Biochemist: The target is the phage transcriptional regulator AlpA from Desulfovibrionales.

Its sequence: MSITLPETGFVRLPQVLQIIPVCKAAWWKGIVEGRYPKGVKLAPRTTAWRVEDIRALIDRLSNEGGA

The starting nanobody, numbered sequentially along the chain: QVQLQESGGGLVQAGGSLRLSCAASGSIDGPYVRGWYRQAPGKEREFVAGIDDDGDTLYADSVKGRFTISRDNAKNTVYLQMNSLKPEDTAVYYCAVIALVYDARSTGGRDGIDYWGQGTQVTVSS

Predicted starting complex, target first:
């Protein structure tokens, strides 16, 4: 399975969860607890996450976990 | 536009129970989590429990097993059943509707629009 985070743009929830391997409920819990970024409604039926927000999260998690 | 009205707070002995209610008016283009946050004096507001559009529930670790969130869609109301209350649960409890997404055309940034009630005091005496 080839999972590549683009350098710019947006990714949909399935790709987010492959990169940050938590279940959907844990992802929502992270958002409501302020630990994960909110998604972006690009159109009425189109929700995605900004790549820069996902990269920032990955960077933050790597720094917190690198202790 | 959403307005939230909480009720059901009060004073209770440790080990007791309370049930909070939060009625909502207005409509929300989802996805959202409806639920509860709390804030004790001198502490940061923390997530307590929530229920998403699909009916799946979310709980903070500190309340799991003691609190139960539920909803009545006909009344547009969510409930928080709080059992086995401890003095540590003393706080102002805020009903909330938390947007999981924001509109790409938003001029207010990436936080979306969350809605909050005015809060109801829960006090647990030892």
């Amino acid at each position: 399975m080839s999972i590549t985070l683009p350098e710019t743009g947006f990714v949909r929830l399935p790709q987010v969860l492959q990169i940050i391997p938590v279940c959907k409920a844990a992802w929502w819990k992270g958002i409501v607890e302020g630990r994960y970024p909110k998604g972006v409604k690009l159109a009425p039926r189109t929700t995605a996450w900004r790549v820069e927000d996902i990269r920032a999260l990955i960077d933050r998690l790597s720094n917190e976990g690198g202790a | 536009q959403v307005q939230l009205q909480e009720s059901g707070g009060g004073l209770v002995q440790a080990g007791g129970s309370l049930r909070l209610s939060c009625a909502a008016s207005g409509s929300i283009d989802g996805p959202y989590v409806r639920g509860w946050y709390r804030q004790a004096p001198g502490k940061e507001r923390e997530f307590v429990a929530g229920i998403d559009d699909d009916g799946d529930t979310l709980y903070a670790d500190s309340v799991k097993g003691r609190f139960t969130i539920s909803r009545d869609n006909a009344k547009n109301t969510v409930y928080l059943q709080m059992n086995s209350l401890k003095p540590e649960d003393t706080a102002v409890y805020y009903c909330a509707v938390i947007a999981l997404v924001y509109d790409a055309r938003s001029t207010g940034g990436r936080d979306g629009i969350d809605y909050w009630g005015q809060g109801t005091q829960v006090t647990v005496s030892s």

Structural biologist: All structures and binding outcomes here come from computed predictions, not measurements.

Biochemist: What do L100->F and A104->V do in the binder's CDR3?

Structural biologist: They bring a large predicted loss. In the parent, L100 rests against target W28 and I31, and the backbones at 100 and 104 hydrogen-bond to target G39 and K41. The mutant cannot be placed reliably, so neither substitution can be singled out.

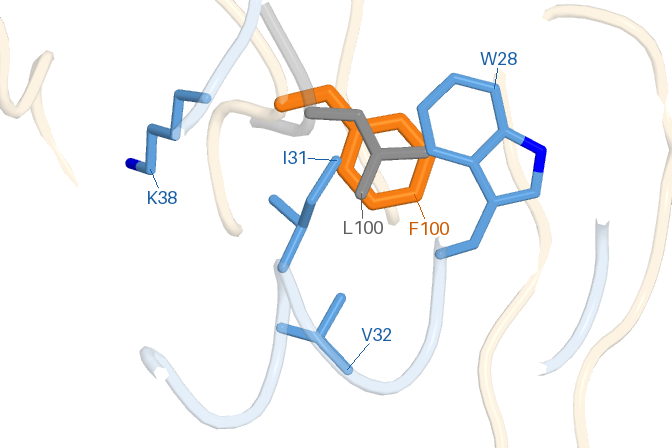
L100->F near target W28, I31, V32 and K38, with the old side chain gray, the new one orange and target residues blue. Dashes in these pictures mark polar contacts in a single prediction; some don't hold up in repeat predictions, and the text doesn't count them.

Biochemist: How about D103->Y with A104->G?

Structural biologist: Predicted binding is reduced. Binder D103 only grazes target K41, while A104 pairs with its backbone. Glycine might loosen that stretch, but the mutant's placement is too uncertain to tell.

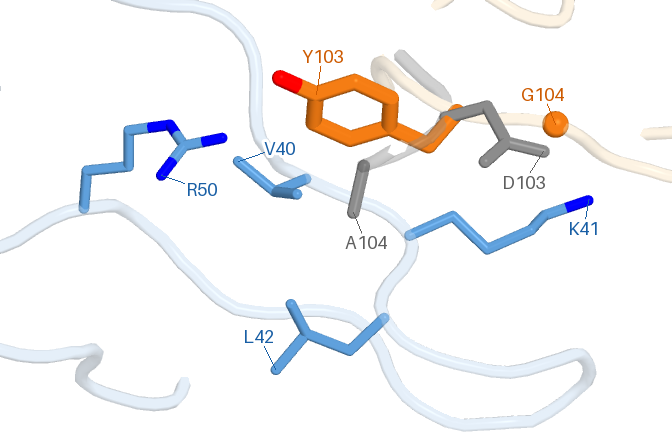
D103->Y and A104->G overlaid on the parent's pose, near target V40, K41, L42 and R50.

Biochemist: And L100->W alone?

Structural biologist: It comes out far behind in the prediction, with no dependable binding mode. The space that leucine fills beside target W28 and I31 is probably too tight for an indole ring.

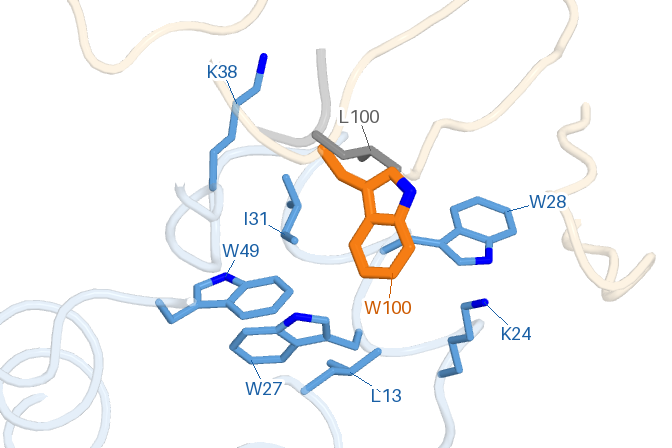
L100->W among target W27, W28, I31 and W49.

Biochemist: What about L100->F with D103->E?

Structural biologist: This mutant is expected to be a much weaker binder, and its position is unresolved. D103->E keeps the charge at a peripheral site, so I suspect the phenylalanine, which the first mutant shares.

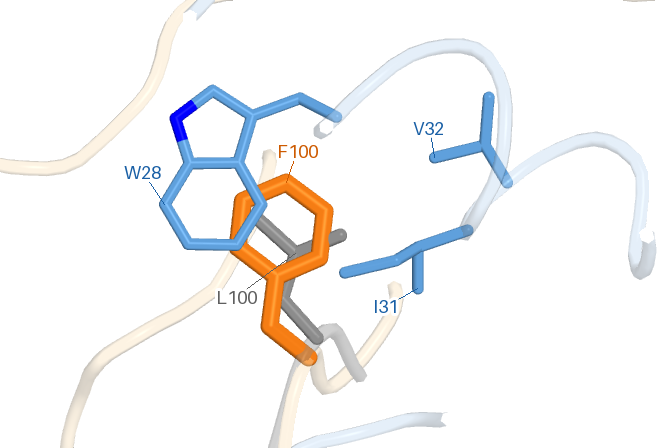
L100->F beside target W28, I31 and V32.

Biochemist: Over in CDR1, what does G30->Q do?

Structural biologist: It gives a predicted loss. Binder G30 hardly reaches target K41, and the mutant has no trustworthy pose, so contacts don't explain this. The loop may need glycine's backbone freedom.

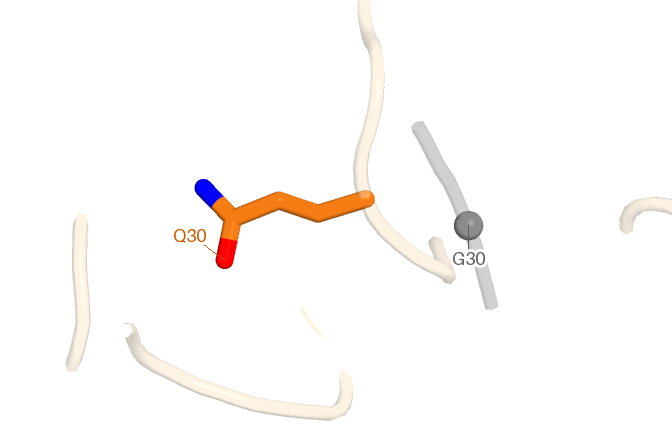
G30->Q, with no target residue close enough to draw.

Biochemist: And Y102->L together with A104->L?

Structural biologist: That mutant is predicted to bind more weakly. Binder Y102 lies along target K38, G39 and V40 and hydrogen-bonds to target R50. Leucine keeps the backbone pairing and K38 packing but loses the rest. New contacts, including binder L104 against target V40, apparently don't compensate.

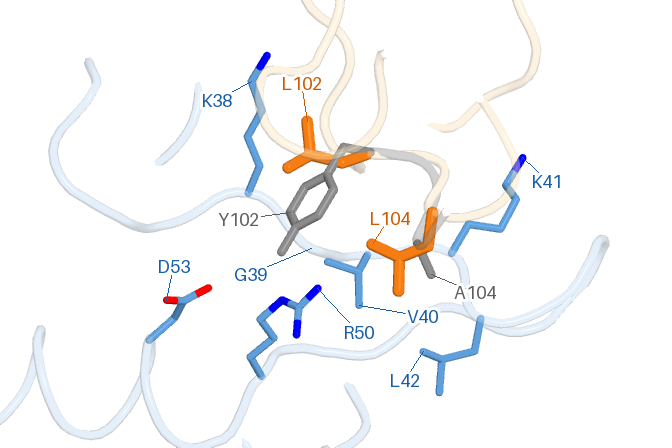
Y102->L and A104->L along target K38 to L42, with R50 and D53.

Biochemist: What happens with L58->F in CDR2 plus L100->S?

Structural biologist: Predicted binding is reduced, and the binder docks differently. Its residue 58 moves from target A25 and K29 to K24 and W28. Serine lacks leucine's packing on target W28 and I31, which may release an anchor, though the effects aren't separated.

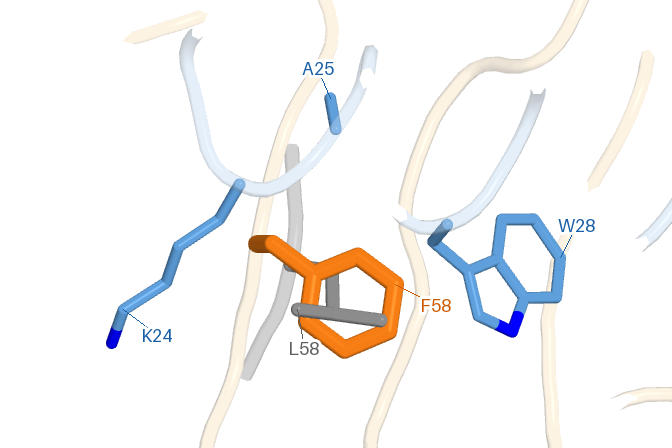
L58->F near target K24, A25 and W28, with the parent overlaid on the mutant's pose.

Biochemist: How does the charge reversal R110->E in CDR3 fare?

Structural biologist: It comes out behind in the prediction. Despite the like charge of nearby target R50, binder R110 forms salt bridges with target E52 and D53. Glutamate finds no steady partner, plausibly because those acids repel it, and binder Y102 also loses its bond to R50.

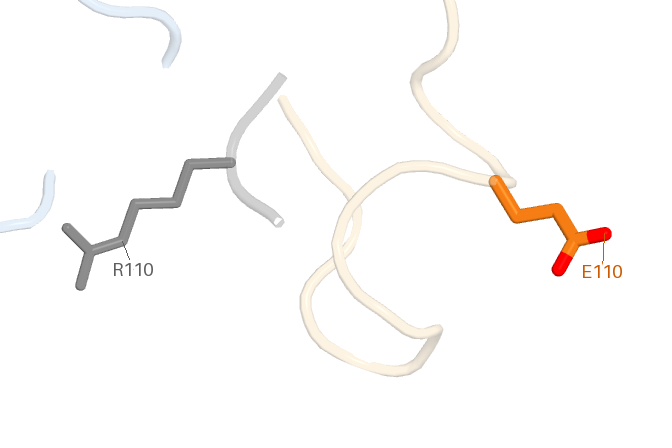
R110->E, with the parent overlaid on the mutant's pose and no target residue near enough to draw.

Biochemist: And V101->S with D114->N, both in CDR3?

Structural biologist: Predicted binding is improved, and this mutant becomes the parent. Serine still sits against target G39, while asparagine turns a salt bridge with target K38 into a hydrogen bond. Binder D52 also gains packing on target W28. That may help, but the contacts don't reveal which substitution matters.

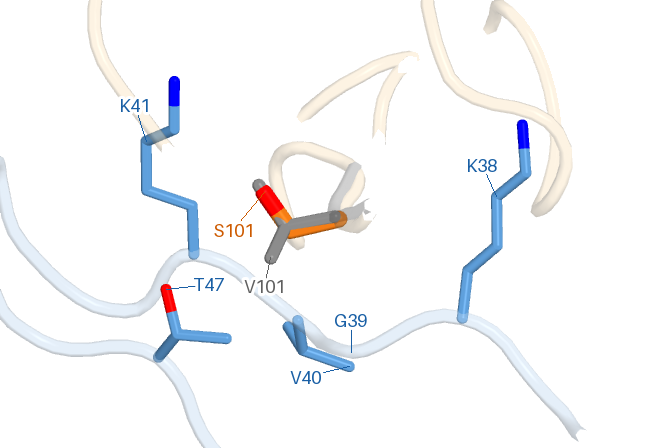
V101->S beside target K38 to K41 and T47.

Biochemist: On that parent, what about I98->L and Y102->H?

Structural biologist: They give a predicted loss. Either side chain at CDR3 position 98 touches target V32, but histidine loses tyrosine's hydrogen bonds to target R50 and the K41 backbone, along with some packing. The binder's framework also loses contacts with target V32, so both substitutions could contribute.

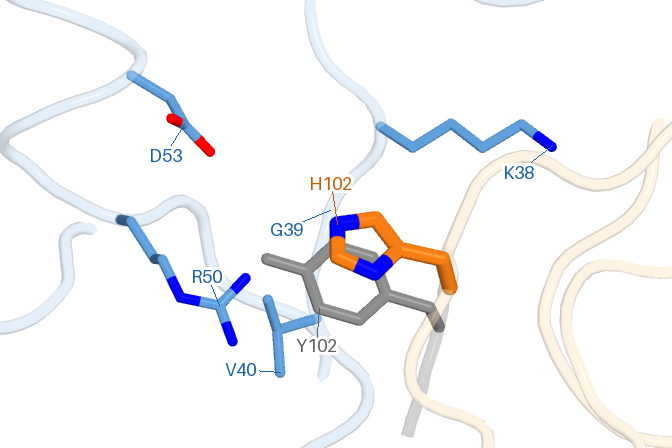
Y102->H near target K38, G39, V40 and R50.

Biochemist: What comes of L100->D with Y102->R?

Structural biologist: Predicted binding is sharply reduced, and no reliable complex emerges. Both packing residues become charged, and burying aspartate against target W28 and I31 would probably be especially costly.

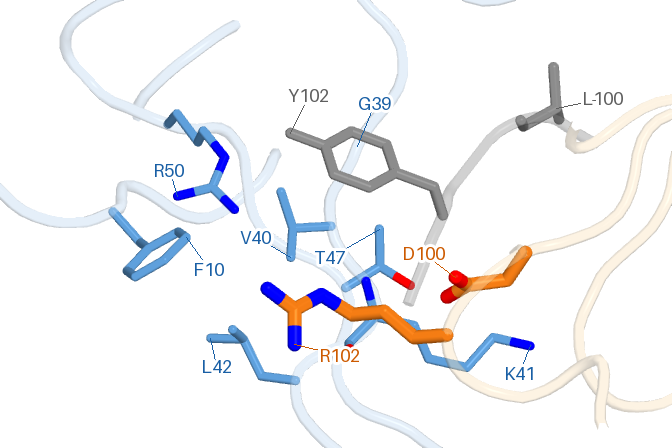
L100->D and Y102->R overlaid on the parent's pose, near target F10, G39 to L42, and R50.

Biochemist: And A104->I by itself?

Structural biologist: It is a predicted gain and is carried forward. In the current parent, alanine scarcely meets the target. Isoleucine packs against target F10, V40 and L42 and makes a backbone hydrogen bond with K41. Its branched side chain seems to fill a hydrophobic patch while favoring the extended backbone needed for strand pairing.

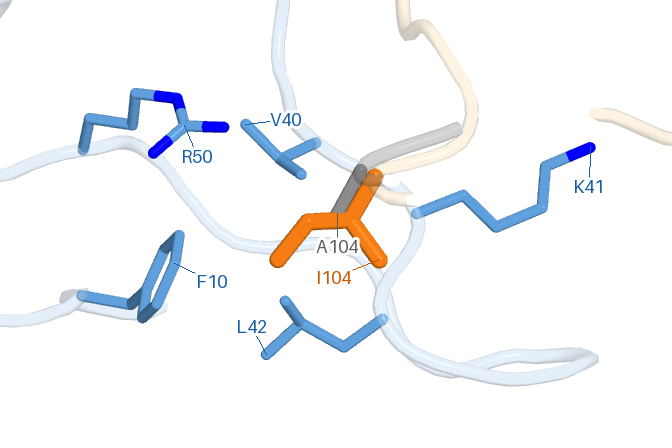
A104->I beside target F10, V40, K41 and L42.

Biochemist: What about L100->P with D111->S in CDR3?

Structural biologist: The mutant falls far behind in the prediction and has no convincing placement. Proline lacks the amide hydrogen used in strand pairing, so it may disrupt the link to target G39. Serine also cannot keep the salt bridge that binder D111 makes with target K38.

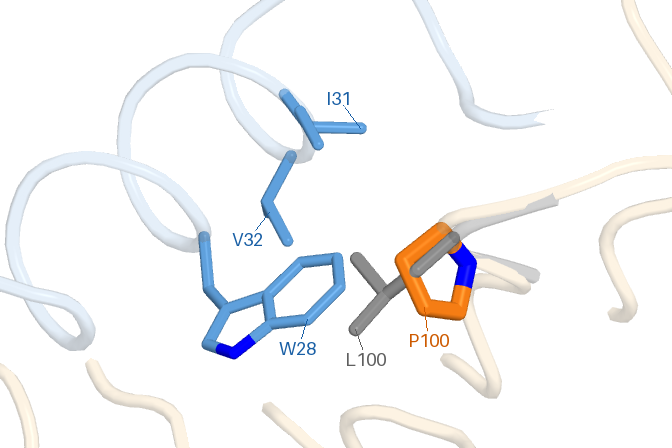
L100->P beside target W28, I31 and V32.

Biochemist: How do Y102->F and R105->K do?

Structural biologist: They produce a large predicted loss. Phenylalanine keeps the backbone pairing but loses the hydrogen bond to target R50 and the packing on K38. Binder residue 105 has no steady contact either way, so the missing hydroxyl is the likelier cause, though it isn't isolated.

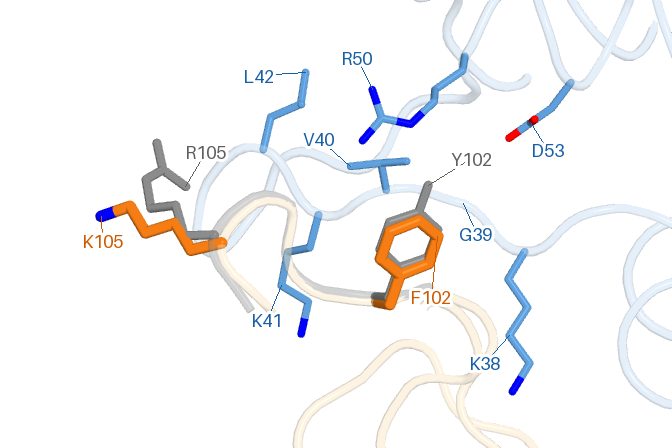
Y102->F and R105->K with target K38 to L42, R50 and D53.

Biochemist: And P31->N in CDR1 with Y102->D?

Structural biologist: This one is predicted to bind much more weakly. Binder residue 31 still only brushes target T47. Aspartate gains a salt bridge with target K38 but gives up the ring's packing and the R50 bond, suggesting that charge pairing cannot replace tyrosine here.

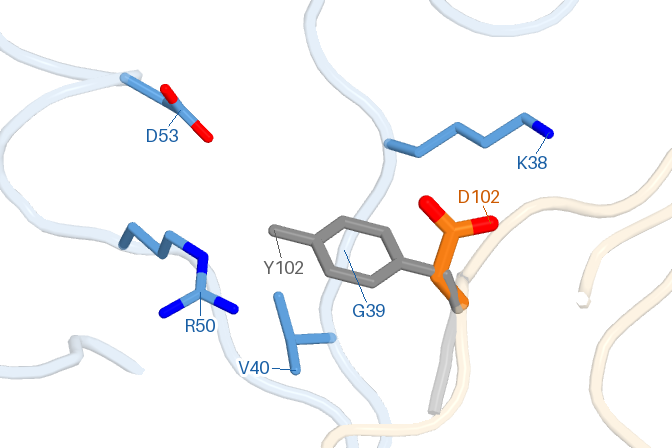
Y102->D near target K38, V40, R50 and D53.

Biochemist: What does S101->V do alongside D111->E?

Structural biologist: The pair comes out behind in the prediction. Valine adds a contact with target T47, but glutamate loses the salt bridge to target K38, and binder G30, Y37 and F47 each lose a contact. Since the reversion is paired, it doesn't establish serine's own value.

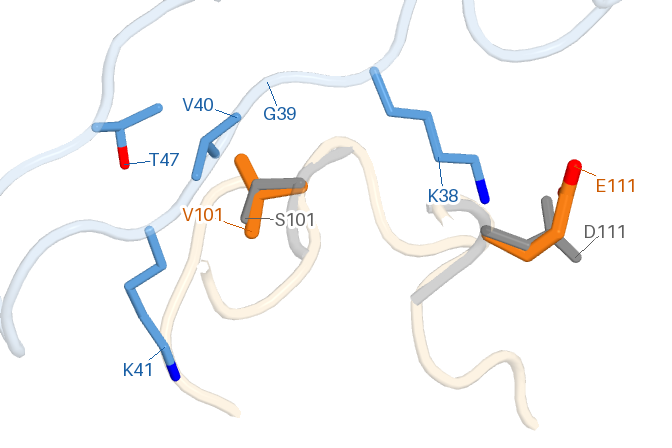
S101->V and D111->E with target K38 to K41 and T47.

Biochemist: And P31->L with L58->F?

Structural biologist: This mutant is expected to be a stronger binder and becomes the parent. Leucine reaches target W28 and T47, while phenylalanine keeps target A25 and W28 and adds K29. Binder V33 shifts from target V32 to W28, and binder D52 gains a salt bridge with target K24. Fuller packing around W28 may outweigh the hydrogen bonds lost at binder G30 and N114. The earlier loss with L58->F may therefore reflect its partner, L100->S.

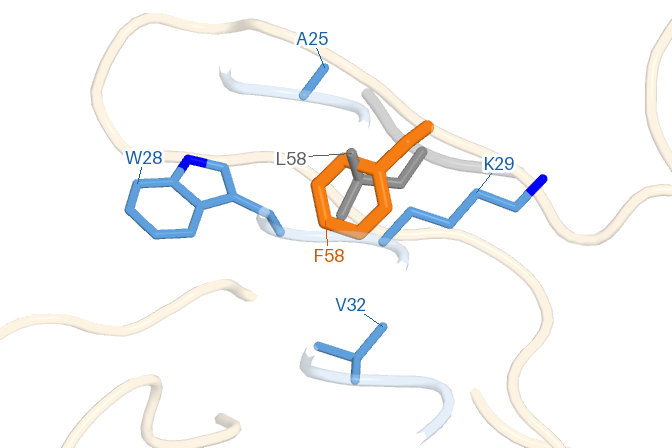
L58->F beside target A25, W28, K29 and V32.

Biochemist: What about I104->L with R110->Y?

Structural biologist: Predicted binding is reduced. Leucine retains target V40 but loses F10, L42 and the K41 backbone bond, so shape seems to matter as well as hydrophobicity. Tyrosine forfeits the salt bridge to target D53, and either loss could account for the result.

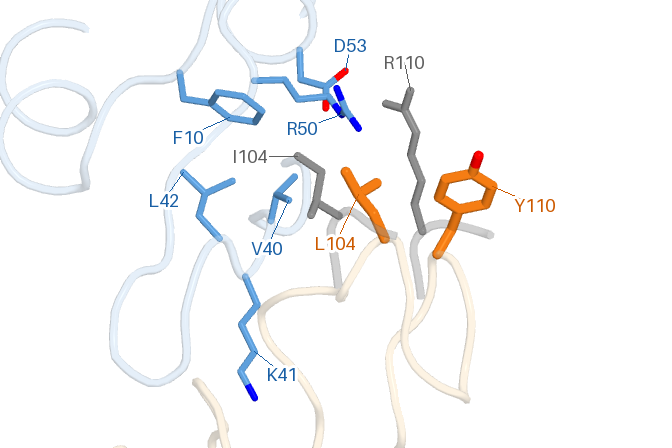
I104->L and R110->Y with target F10, V40, L42, R50 and D53.

Biochemist: And F58->Y?

Structural biologist: It causes a large predicted loss. The ring still meets target A25, W28 and K29, but binder D52 loses its bonds to target K24 and W28, and binder V33 returns from W28 to V32. The added hydroxyl seems to disturb the neighboring contacts.

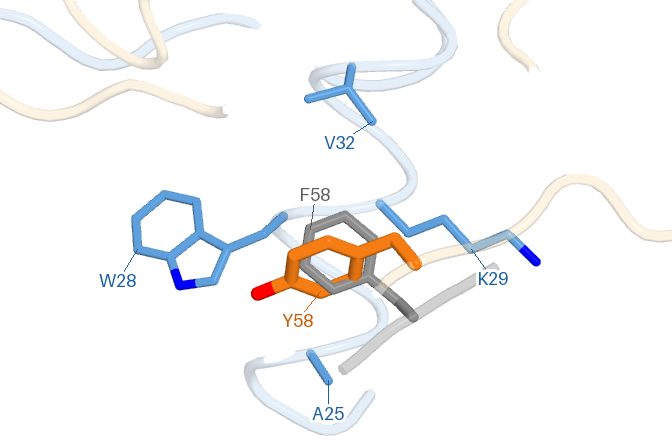
F58->Y beside target A25, W28, K29 and V32.

Biochemist: Which design is best overall?

Structural biologist: The one carrying P31->L, L58->F, V101->S, A104->I and D114->N. It is predicted to bind far more tightly than the start, with a confidently modelled interface.

Its sequence: QVQLQESGGGLVQAGGSLRLSCAASGSIDGLYVRGWYRQAPGKEREFVAGIDDDGDTFYADSVKGRFTISRDNAKNTVYLQMNSLKPEDTAVYYCAVIALSYDIRSTGGRDGINYWGQGTQVTVSS

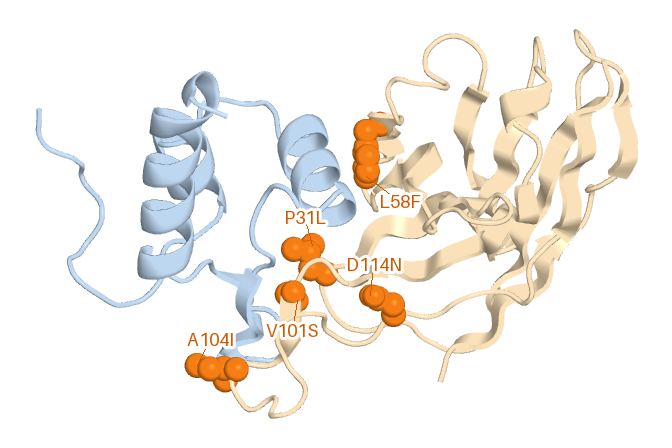
The whole final complex, with the target pale blue, the binder pale orange and side chains that differ from the start as orange spheres.

Biochemist: So what does this target want from a binder?

Structural biologist: The predictions favor a CDR3 that pairs its backbone with the target strand at G39 and K41. That loop does best with leucine at 100 against target W28 and I31, tyrosine at 102 reaching target R50, and isoleucine at 104 on target F10, V40 and L42. Binder R110 adds a salt bridge to target D53. Binder S101 and N114 are supported only as a pair.

On the target's helix, the predictions favor binder L31 and F58 together around W28, with binder aspartates 52, 54 and 61 meeting target K24 and K29. They disfavor tyrosine at binder position 58, glutamine at 30 and glutamate at 110. Every mutant that replaces binder L100 or Y102 also comes out behind in the prediction, although most carry a second substitution.